The surface this antibody Fv covers on its target, an SCP2 domain-containing protein from Alphaproteobacteria, has two characters. One side is a helix and its following loop, carrying a glutamate, two arginines and a tyrosine. The other is a set of strands with an exposed tyrosine and tryptophan, and a second glutamate in the turn between them.

Target sequence: MIEALKQRVNADEALVRRGRYLTTTFLLEVGQTAWLIAIYEGWVVSVTSGPFVMPSSSFALRAPEDEWAKFWTSRPPPGSNDLMALIKRRVLRAEGNLQIFMANLRYFKEALAKLRPTGVAA

Starting Fv: VH: EVQLLESGGGLVQPGGSLRLSCAASGFTFSSYEMSWVRQAPGKGLEWVSSISRSGRNTYYADSVKGRFTISRDNSKNTLYLQMNSLRAEDTAVYYCARMPYTPDFSPDGMGVWGQGTTVTVSS VL: QAVLTQPASLSASPGASASLTCTLRSGLSVGFYTIYWYQQKPGSPPQYLLRYSSDSYKQQGSGVPSRFSGSKDASANAGILLISGLQSEDEADYYCMIKHEDGDVFGGGTKLTVL

Predicted complex (target, then binder):
């Protein structure tokens, strides 16, 4: 599931362009599982699954599996549709160099939202 | 061999128009964002405009916004710059460039520039 | 205030090293940007040299000698182009560039003279 991020973000030219001066690696924690996601000038260049020993990242986004599941539905309910809403509800923890995260919040919301189901019901 | 060949420069009066072309060869043109960069006589480099791989997204420097239009024809491997309402300060050598980046960090095809075409805006 | 500032000129002897700086304006942090470097010789288009974001995210241009390298000086808020073992053909104009907002921003360029 998380590995689809690379293909889906990189196929969106406008999203990649929005992140064109963003180069960073961040940790995404989904309950008990974790990924390092490397971004180079808006391109997702690697998605690496854990477990990790002393991972190097600029910041981490941590939430329980059930909260990420709500965020990743095709029509998330209010309070689960936006990263800042999850943070305000104290179910998503953003830790580390938050300047990079907050300066690029729209990019990270749109990028992570790429994991939502994309189809019109067949 | 990777090449970019600009054409369409010339002498034009203020308020006039020119259309620049850039013919690309030796690489998969549709896979790259393309840019126009200009250099006024005795001056440094100035980014003018960029266009996404598909051609659907365009970006302009404030100095040319509303007057210049970038476009591409991926079936003809050609980049264009339509320049309208030309001013004296638009006088420059105009370079077509494939700006360096890839998701793979590959060195191939990075930083390709054409030889430039000269635009002179003078009464 | 200019987004990128480069010294207008720099001189160095053959065989020595030259350190070319590209300083970001107040309010921008060099740590968040990839610094691109270009060389331009008289009568020629610019040539891409290298880009540097970090030791993990850097790239040398095709055919560019290893004596050219990039780095950053966080305390000076600057990108650095280091040219070691200077040769006479290194005499050129050098431009830094960053991708910023919707566009690309070049520095004013440094004329390097090899005496």
């Amino acid at each position: 599931m998380i590995e689809a991020l690379k293909q889906r973000v990189n196929a969106d030219e406008a999203l990649v362009r929005r992140g064109r001066y963003l180069t960073t690696t961040f940790l995404l924690e989904v309950g008990q599982t974790a990924w390092l996601i490397a971004i180079y000038e808006g391109w997702v260049v690697s998605v690496t699954s854990g477990p990790f020993v002393m991972p190097s990242s600029s910041f981490a986004l941590r939430a329980p599996e059930d909260e990420w599941a709500k965020f990743w539905t095709s029509r998330p309910p209010p309070g689960s549709n936006d990263l800042m809403a999850l943070i305000k509800r104290r179910v998503l923890r953003a830790e580390g160099n938050l300047q990079i995260f907050m300066a690029n919040l729209r990019y990270f919301k749109e990028a992570l939202a790429k994991l939502r189901p994309t189809g019109v019901a067949a | 061999e990777v090449q970019l060949l600009e054409s369409g420069g010339g002498l034009v009066q203020p308020g006039g128009s020119l259309r620049l072309s850039c013919a690309a060869s030796g690489f998969t043109f549709s896979s790259y964002e393309m840019s126009w960069v200009r250099q006024a006589p005795g001056k440094g480099l100035e980014w003018v405009s960029s266009i996404s791989r598909s051609g659907r997204n365009t970006y302009y420097a404030d100095s040319v916004k509303g007057r210049f239009t970038i476009s591409r024809d991926n079936s003809k491997n050609t980049l264009y710059l339509q320049m309208n309402s030309l001013r004296a300060e638009d006088t420059a050598v105009y370079y077509c460039a494939r700006m360096p980046y890839t998701p793979d960090f590959s060195p191939d095809g990075m930083g390709v520039w054409g030889q430039g075409t000269t635009v002179t805006v003078s009464s | 205030q200019a987004v990128l500032t480069q010294p207008a000129s720099l001189s160095a002897s053959p065989g020595a090293s030259a350190s070319l700086t590209c300083t970001l304006r107040s309010g921008l942090s060099v740590g968040f940007y990839t610094i691109y470097w270009y060389q331009q010789k008289p009568g020629s288009p610019p040539q891409y040299l290298l880009r540097y974001s970090s030791d993990s995210y850097k790239q040398q241009g095709s055919g560019v000698p290893s004596r050219f390298s990039g780095s950053k000086d966080a305390s000076a808020n600057a990108g650095i182009l280091l040219i070691s073992g200077l040769q006479s053909e290194d005499e050129a104009d050098y431009y830094c560039m960053i991708k910023h907002e919707d566009g690309d921003v070049f520095g004013g360029g440094t004329k390097l003279t090899v005496l």

All structures here are modelled, and every outcome is a predicted shift in binding rather than a measurement. Residues are numbered sequentially along each chain, not by an antibody scheme. Each design is compared with the working design, meaning the best so far.

The first design swaps heavy-chain phenylalanine 105 to tyrosine in CDR-H3, where the ring lies against target Tyr40 and Val45. Predicted binding is essentially unchanged, and the swap is dropped. Tyrosine meets the same two residues, so its extra hydroxyl seems to add little.

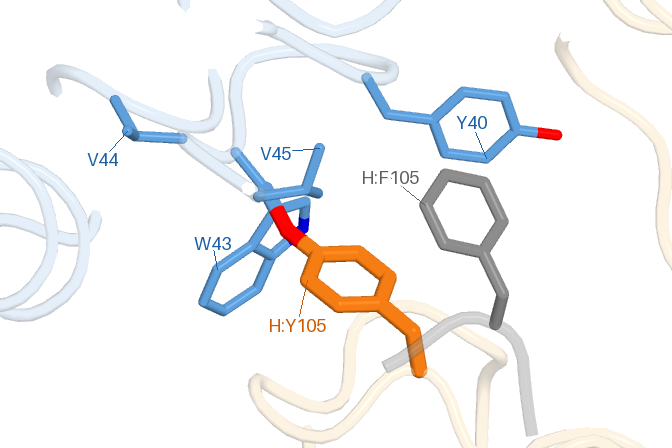
Heavy-chain phenylalanine 105 (gray) to tyrosine (orange), with target Tyr40, Trp43 and Val45 in blue. The close-ups each come from a single predicted structure, whose polar contacts are dashed; the description keeps to bonds found in a majority of the models.

Next, heavy-chain serine 54 to histidine is paired with heavy-chain proline 103 to methionine. The serine, in CDR-H2, hydrogen-bonds to target Glu13 through both backbone and side chain, while the CDR-H3 proline rests on target Trp43. The pair ranks worse and is set aside. The model cannot place this variant reliably. Losing the hydroxyl or the proline's rigidity could matter, but the two effects cannot be separated.

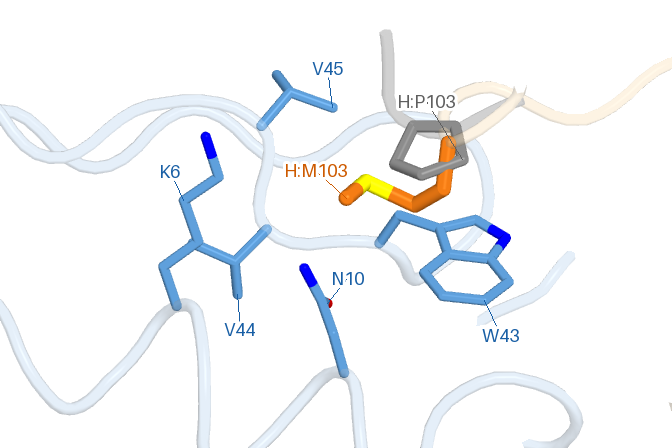
Heavy-chain proline 103 to methionine, near target Asn10, Trp43 and Val45.

Another design combines heavy-chain phenylalanine 105 to alanine with light-chain threonine 34 to serine. The phenylalanine contacts target Tyr40 and Val45, and the CDR-L1 threonine sits against target Glu41 and hydrogen-bonds to it. Predicted binding is weaker, so neither is kept. There is no dependable structure to inspect, though both swaps remove nonpolar bulk and either might loosen the fit.

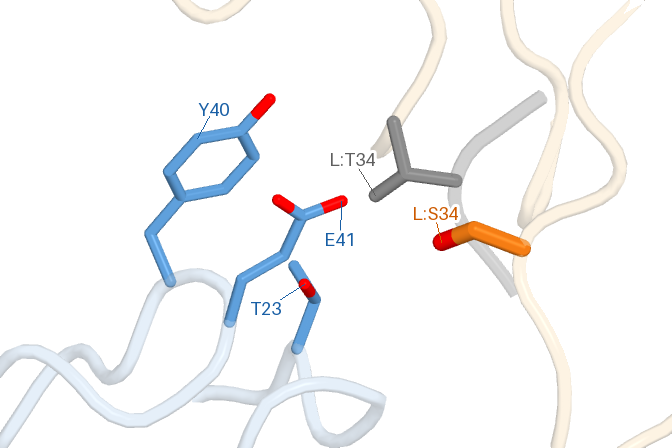
Light-chain threonine 34 to serine, with target Thr23, Tyr40 and Glu41.

Heavy-chain threonine 102 to serine then comes with light-chain glutamate 101 to aspartate. The threonine, in CDR-H3, only grazes target Tyr40, and the CDR-L3 glutamate just reaches target Arg17, Arg20 and Tyr21. This ranks about level, leaving the working design as it is. Both new residues stay marginal, with the serine now also brushing target Trp43 and Val45. A level result for a pair does not establish that each swap is neutral.

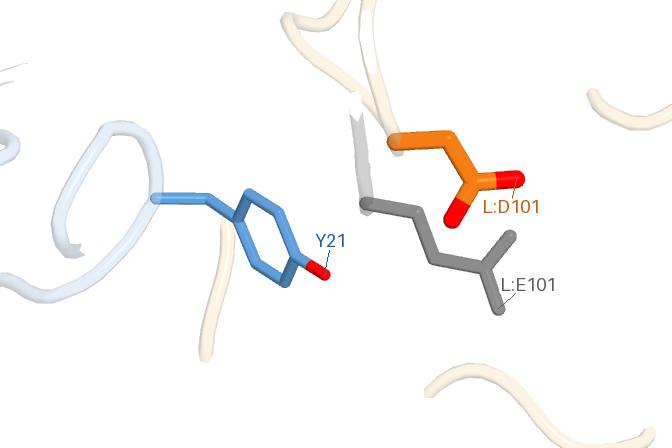
Light-chain glutamate 101 to aspartate, beside target Tyr21.

The following design takes heavy-chain tyrosine 59 to lysine and light-chain arginine 51 to histidine. The CDR-H2 tyrosine lies along target Arg17, and the arginine, a framework residue, leans on target Tyr40 and hydrogen-bonds to it. Predicted binding is much weaker, and both are discarded. No trustworthy pose emerges. Lysine would put positive charge near target Arg17, and histidine may be too short to replace the arginine, so either could be responsible.

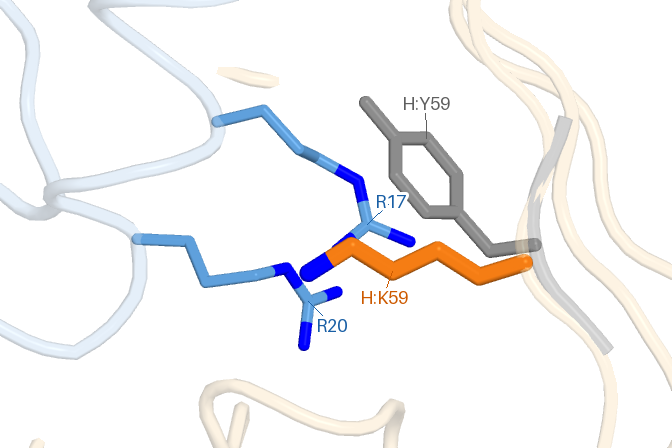
Heavy-chain tyrosine 59 to lysine, laid onto the earlier design's pose, with target Arg17 and Arg20.

Heavy-chain serine 52 to leucine is a single swap in CDR-H2, at a residue that hydrogen-bonds to target Glu13. It is predicted to improve binding and joins the working design. Leucine gives up that bond but fits against target Glu13 and Arg17. Neighbouring heavy-chain Arg53 gains a backbone hydrogen bond to Glu13 while losing contact with target Trp43. Charged side chains have hydrocarbon stems, and covering these probably repays the lost polar contact.

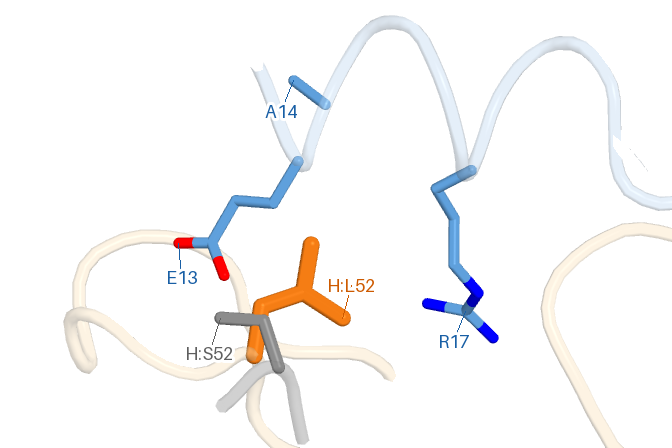
Heavy-chain serine 52 to leucine, with target Glu13, Ala14 and Arg17.

On that background, heavy-chain tyrosine 59 to phenylalanine accompanies heavy-chain phenylalanine 105 to histidine. The old rings touch target Arg17 and Tyr40, respectively. The modelled interaction stays about as strong, and the pair is not carried forward. Phenylalanine still covers Arg17, suggesting that the ring does most of the work at position 59. Histidine makes no lasting contact, so the packing at 105 looks dispensable.

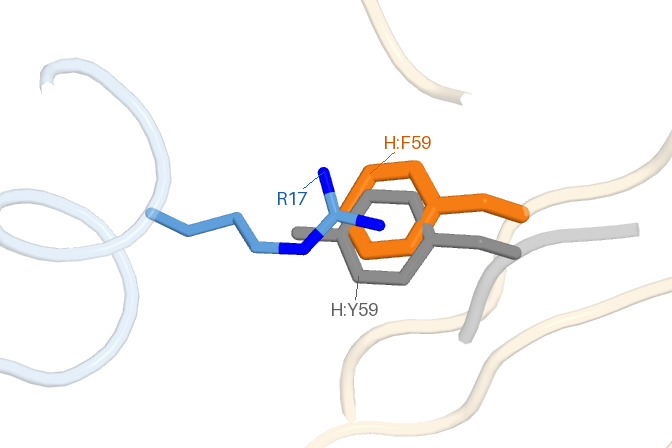
Heavy-chain tyrosine 59 to phenylalanine, beside target Arg17.

Then come heavy-chain serine 54 to lysine and heavy-chain phenylalanine 105 to arginine, replacing a hydrogen-bond partner of target Glu13 and the ring on target Tyr40. Predicted binding is about the same, so the working design stands. Lysine only skims Glu13, arginine finds no steady partner, and heavy-chain Tyr101 comes off target Trp43. The contacts do not explain why these losses cost so little.

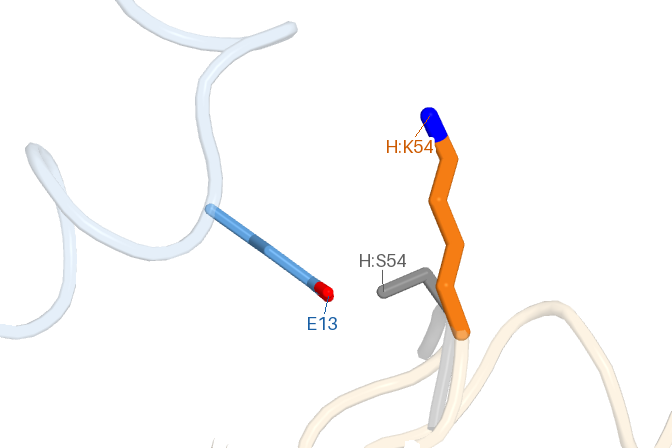
Heavy-chain serine 54 to lysine, beside target Glu13.

In CDR-L3, light-chain glycine 103 to glutamine alters a residue whose backbone hydrogen-bonds to target Arg20. This design ranks far worse and is dropped. Its binding mode is too uncertain to read contacts from. Glycine fits tight spaces and adopts backbone angles that other residues resist, so a side chain here plausibly crowds the interface or distorts the loop.

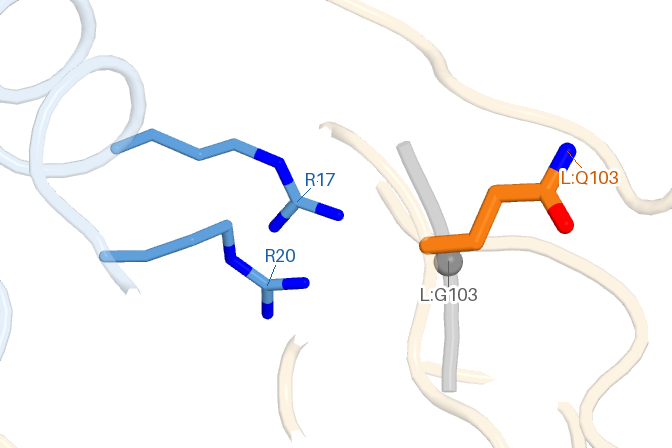
Light-chain glycine 103 to glutamine, with target Arg17 and Arg20.

Light-chain serine 53 to histidine is tested together with light-chain histidine 100 to glycine. The CDR-L2 serine sits at the fringe of target Thr23 and Tyr40, and the CDR-L3 histidine makes only glancing contact with target Arg20 and Tyr21. The modelled interaction gets stronger, and both swaps enter the working design.

Light-chain His53 now lies against target Thr23 and Tyr40, while Gly100 remains peripheral. Heavy-chain Arg53 regains target Trp43, and heavy-chain Tyr59 adds a hydrogen bond to target Arg17. Some packing is lost: heavy-chain Leu52 with target Arg17, light-chain Thr34 with target Glu41, and light-chain Lys99 with target Arg20. A ring filling space that serine left empty is a reasonable explanation, but neither swap is tested alone.

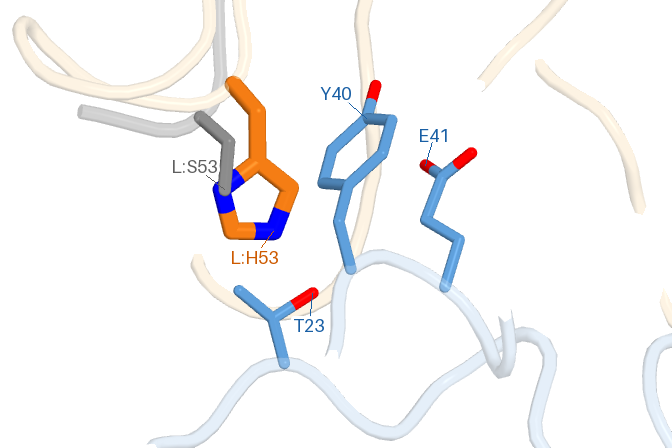
Light-chain serine 53 to histidine, with target Thr23, Tyr40 and Glu41.

Heavy-chain threonine 102 to serine now appears by itself. In the current working design, this threonine nestles against target Tyr40 and Trp43. Predicted binding is reduced, so threonine stays. Serine holds no steady contact, and light-chain His53 slips off target Tyr40, although heavy-chain Leu52 recovers target Arg17. Threonine's methyl group probably supplies useful packing against the two aromatic rings.

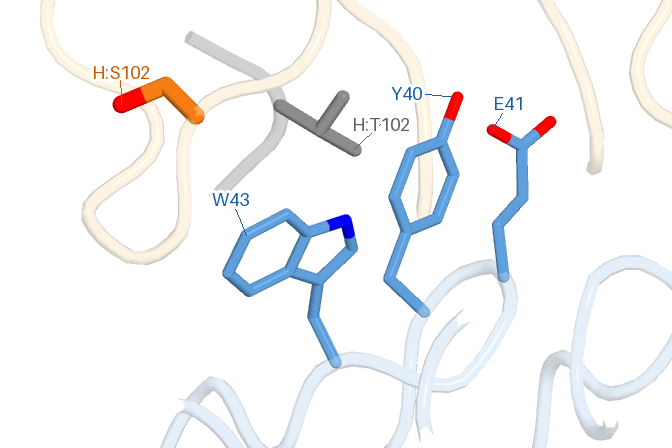
Heavy-chain threonine 102 to serine, with target Tyr40, Glu41 and Trp43.

Light-chain glycine 100 to glutamine revisits a position in faint contact with target Arg17, Arg20 and Tyr21. The ranking hardly moves, and glycine is retained. Glutamine makes a backbone hydrogen bond to Arg20 without evident benefit. Since a long side chain does about as well as none, this position seems permissive.

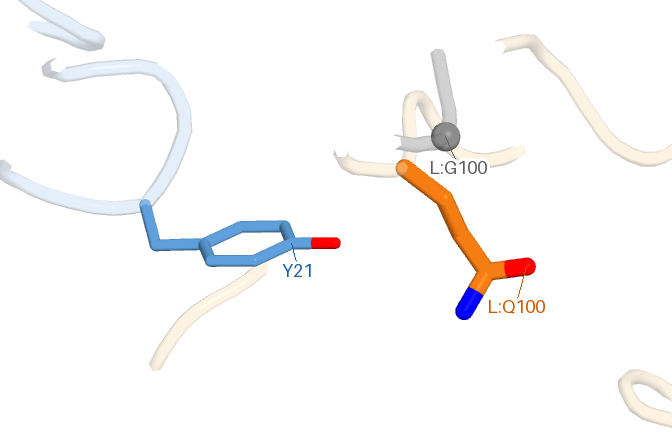
Light-chain glycine 100 to glutamine, beside target Tyr21.

Heavy-chain proline 103 to asparagine replaces a ring resting on target Trp43. The swap is predicted to impair binding and is left out. Asparagine still touches Trp43, but heavy-chain Arg53 no longer does. Meanwhile, target Arg20 gains packing from light-chain Lys99 and a salt bridge from light-chain Asp104. These mixed changes do not settle the cause. Proline may hold CDR-H3 in a useful shape, which would also fit the earlier design with methionine here.

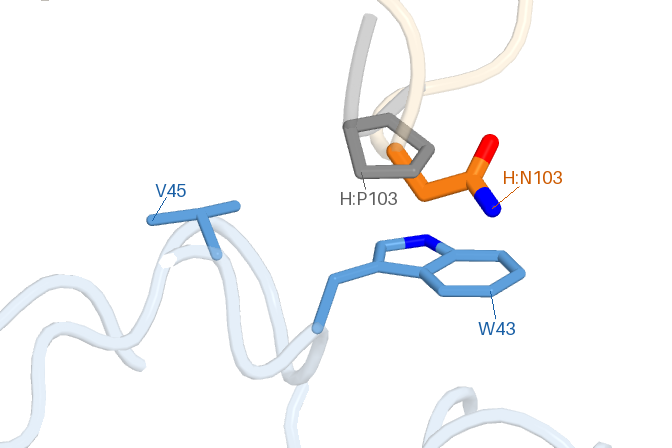
Heavy-chain proline 103 to asparagine, with target Trp43 and Val45.

Light-chain glutamate 101 to aspartate is also tried alone. By now the glutamate makes backbone hydrogen bonds to target Arg17 and Tyr21. Predicted binding is much stronger, and the swap is kept. Aspartate preserves those bonds, forms a salt bridge with target Arg20, and both hydrogen-bonds to and lies against Tyr21. Light-chain Tyr57 also picks up target Val45.

Being one carbon shorter apparently puts the carboxylate where it can engage both partners. When this swap ranked level earlier, the accompanying serine at heavy-chain 102 may have cancelled its benefit. However, the aspartate made little contact then, so the intervening swaps may also have helped position it.

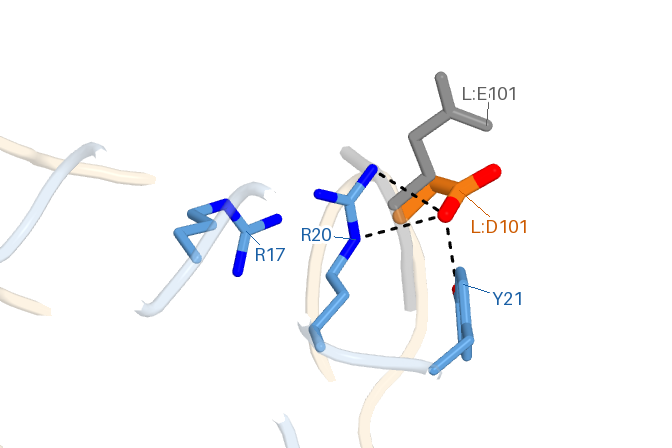
Light-chain glutamate 101 to aspartate, with target Arg17, Arg20 and Tyr21.

The best design overall therefore carries heavy-chain serine 52 to leucine, plus light-chain serine 53 to histidine, histidine 100 to glycine and glutamate 101 to aspartate. It ranks far better than the start, and its interface is modelled with confidence.

Final Fv: VH: EVQLLESGGGLVQPGGSLRLSCAASGFTFSSYEMSWVRQAPGKGLEWVSSILRSGRNTYYADSVKGRFTISRDNSKNTLYLQMNSLRAEDTAVYYCARMPYTPDFSPDGMGVWGQGTTVTVSS VL: QAVLTQPASLSASPGASASLTCTLRSGLSVGFYTIYWYQQKPGSPPQYLLRYHSDSYKQQGSGVPSRFSGSKDASANAGILLISGLQSEDEADYYCMIKGDDGDVFGGGTKLTVL

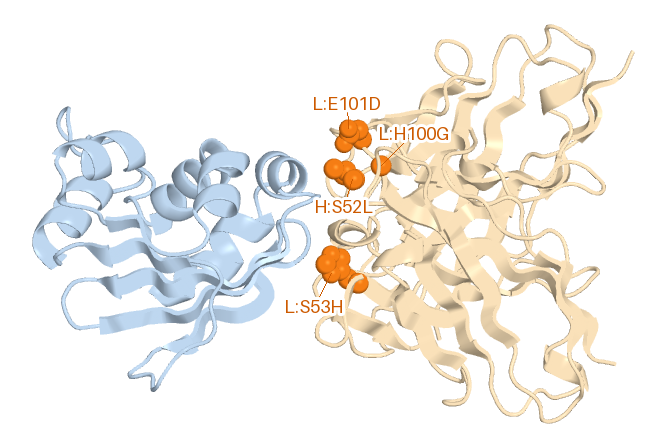
The whole final complex, with the target pale blue, the binder pale orange and side chains that differ from the start as orange spheres.

On the target's charged side, the predictions favor a short acid at light-chain 101 for Arg20 and Tyr21, leucine at heavy-chain 52 against Glu13, and an aromatic ring at heavy-chain 59 over Arg17. Heavy-chain Arg53, never varied, supplies the salt bridge to target Glu13. On the strands, they favor close packing around target Tyr40 and Trp43, from threonine and proline at heavy-chain 102 and 103 and probably histidine at light-chain 53, alongside light-chain Tyr57.

Heavy-chain 105 and light-chain 100 appear to accept varied side chains. The predictions argue against adding bulk at light-chain Gly103, trimming heavy-chain Thr102 or replacing heavy-chain Pro103. Lysine at heavy-chain 59 with histidine at light-chain 51 is also best avoided, as is alanine at heavy-chain 105 with serine at light-chain 34, though that evidence applies only to the pairs.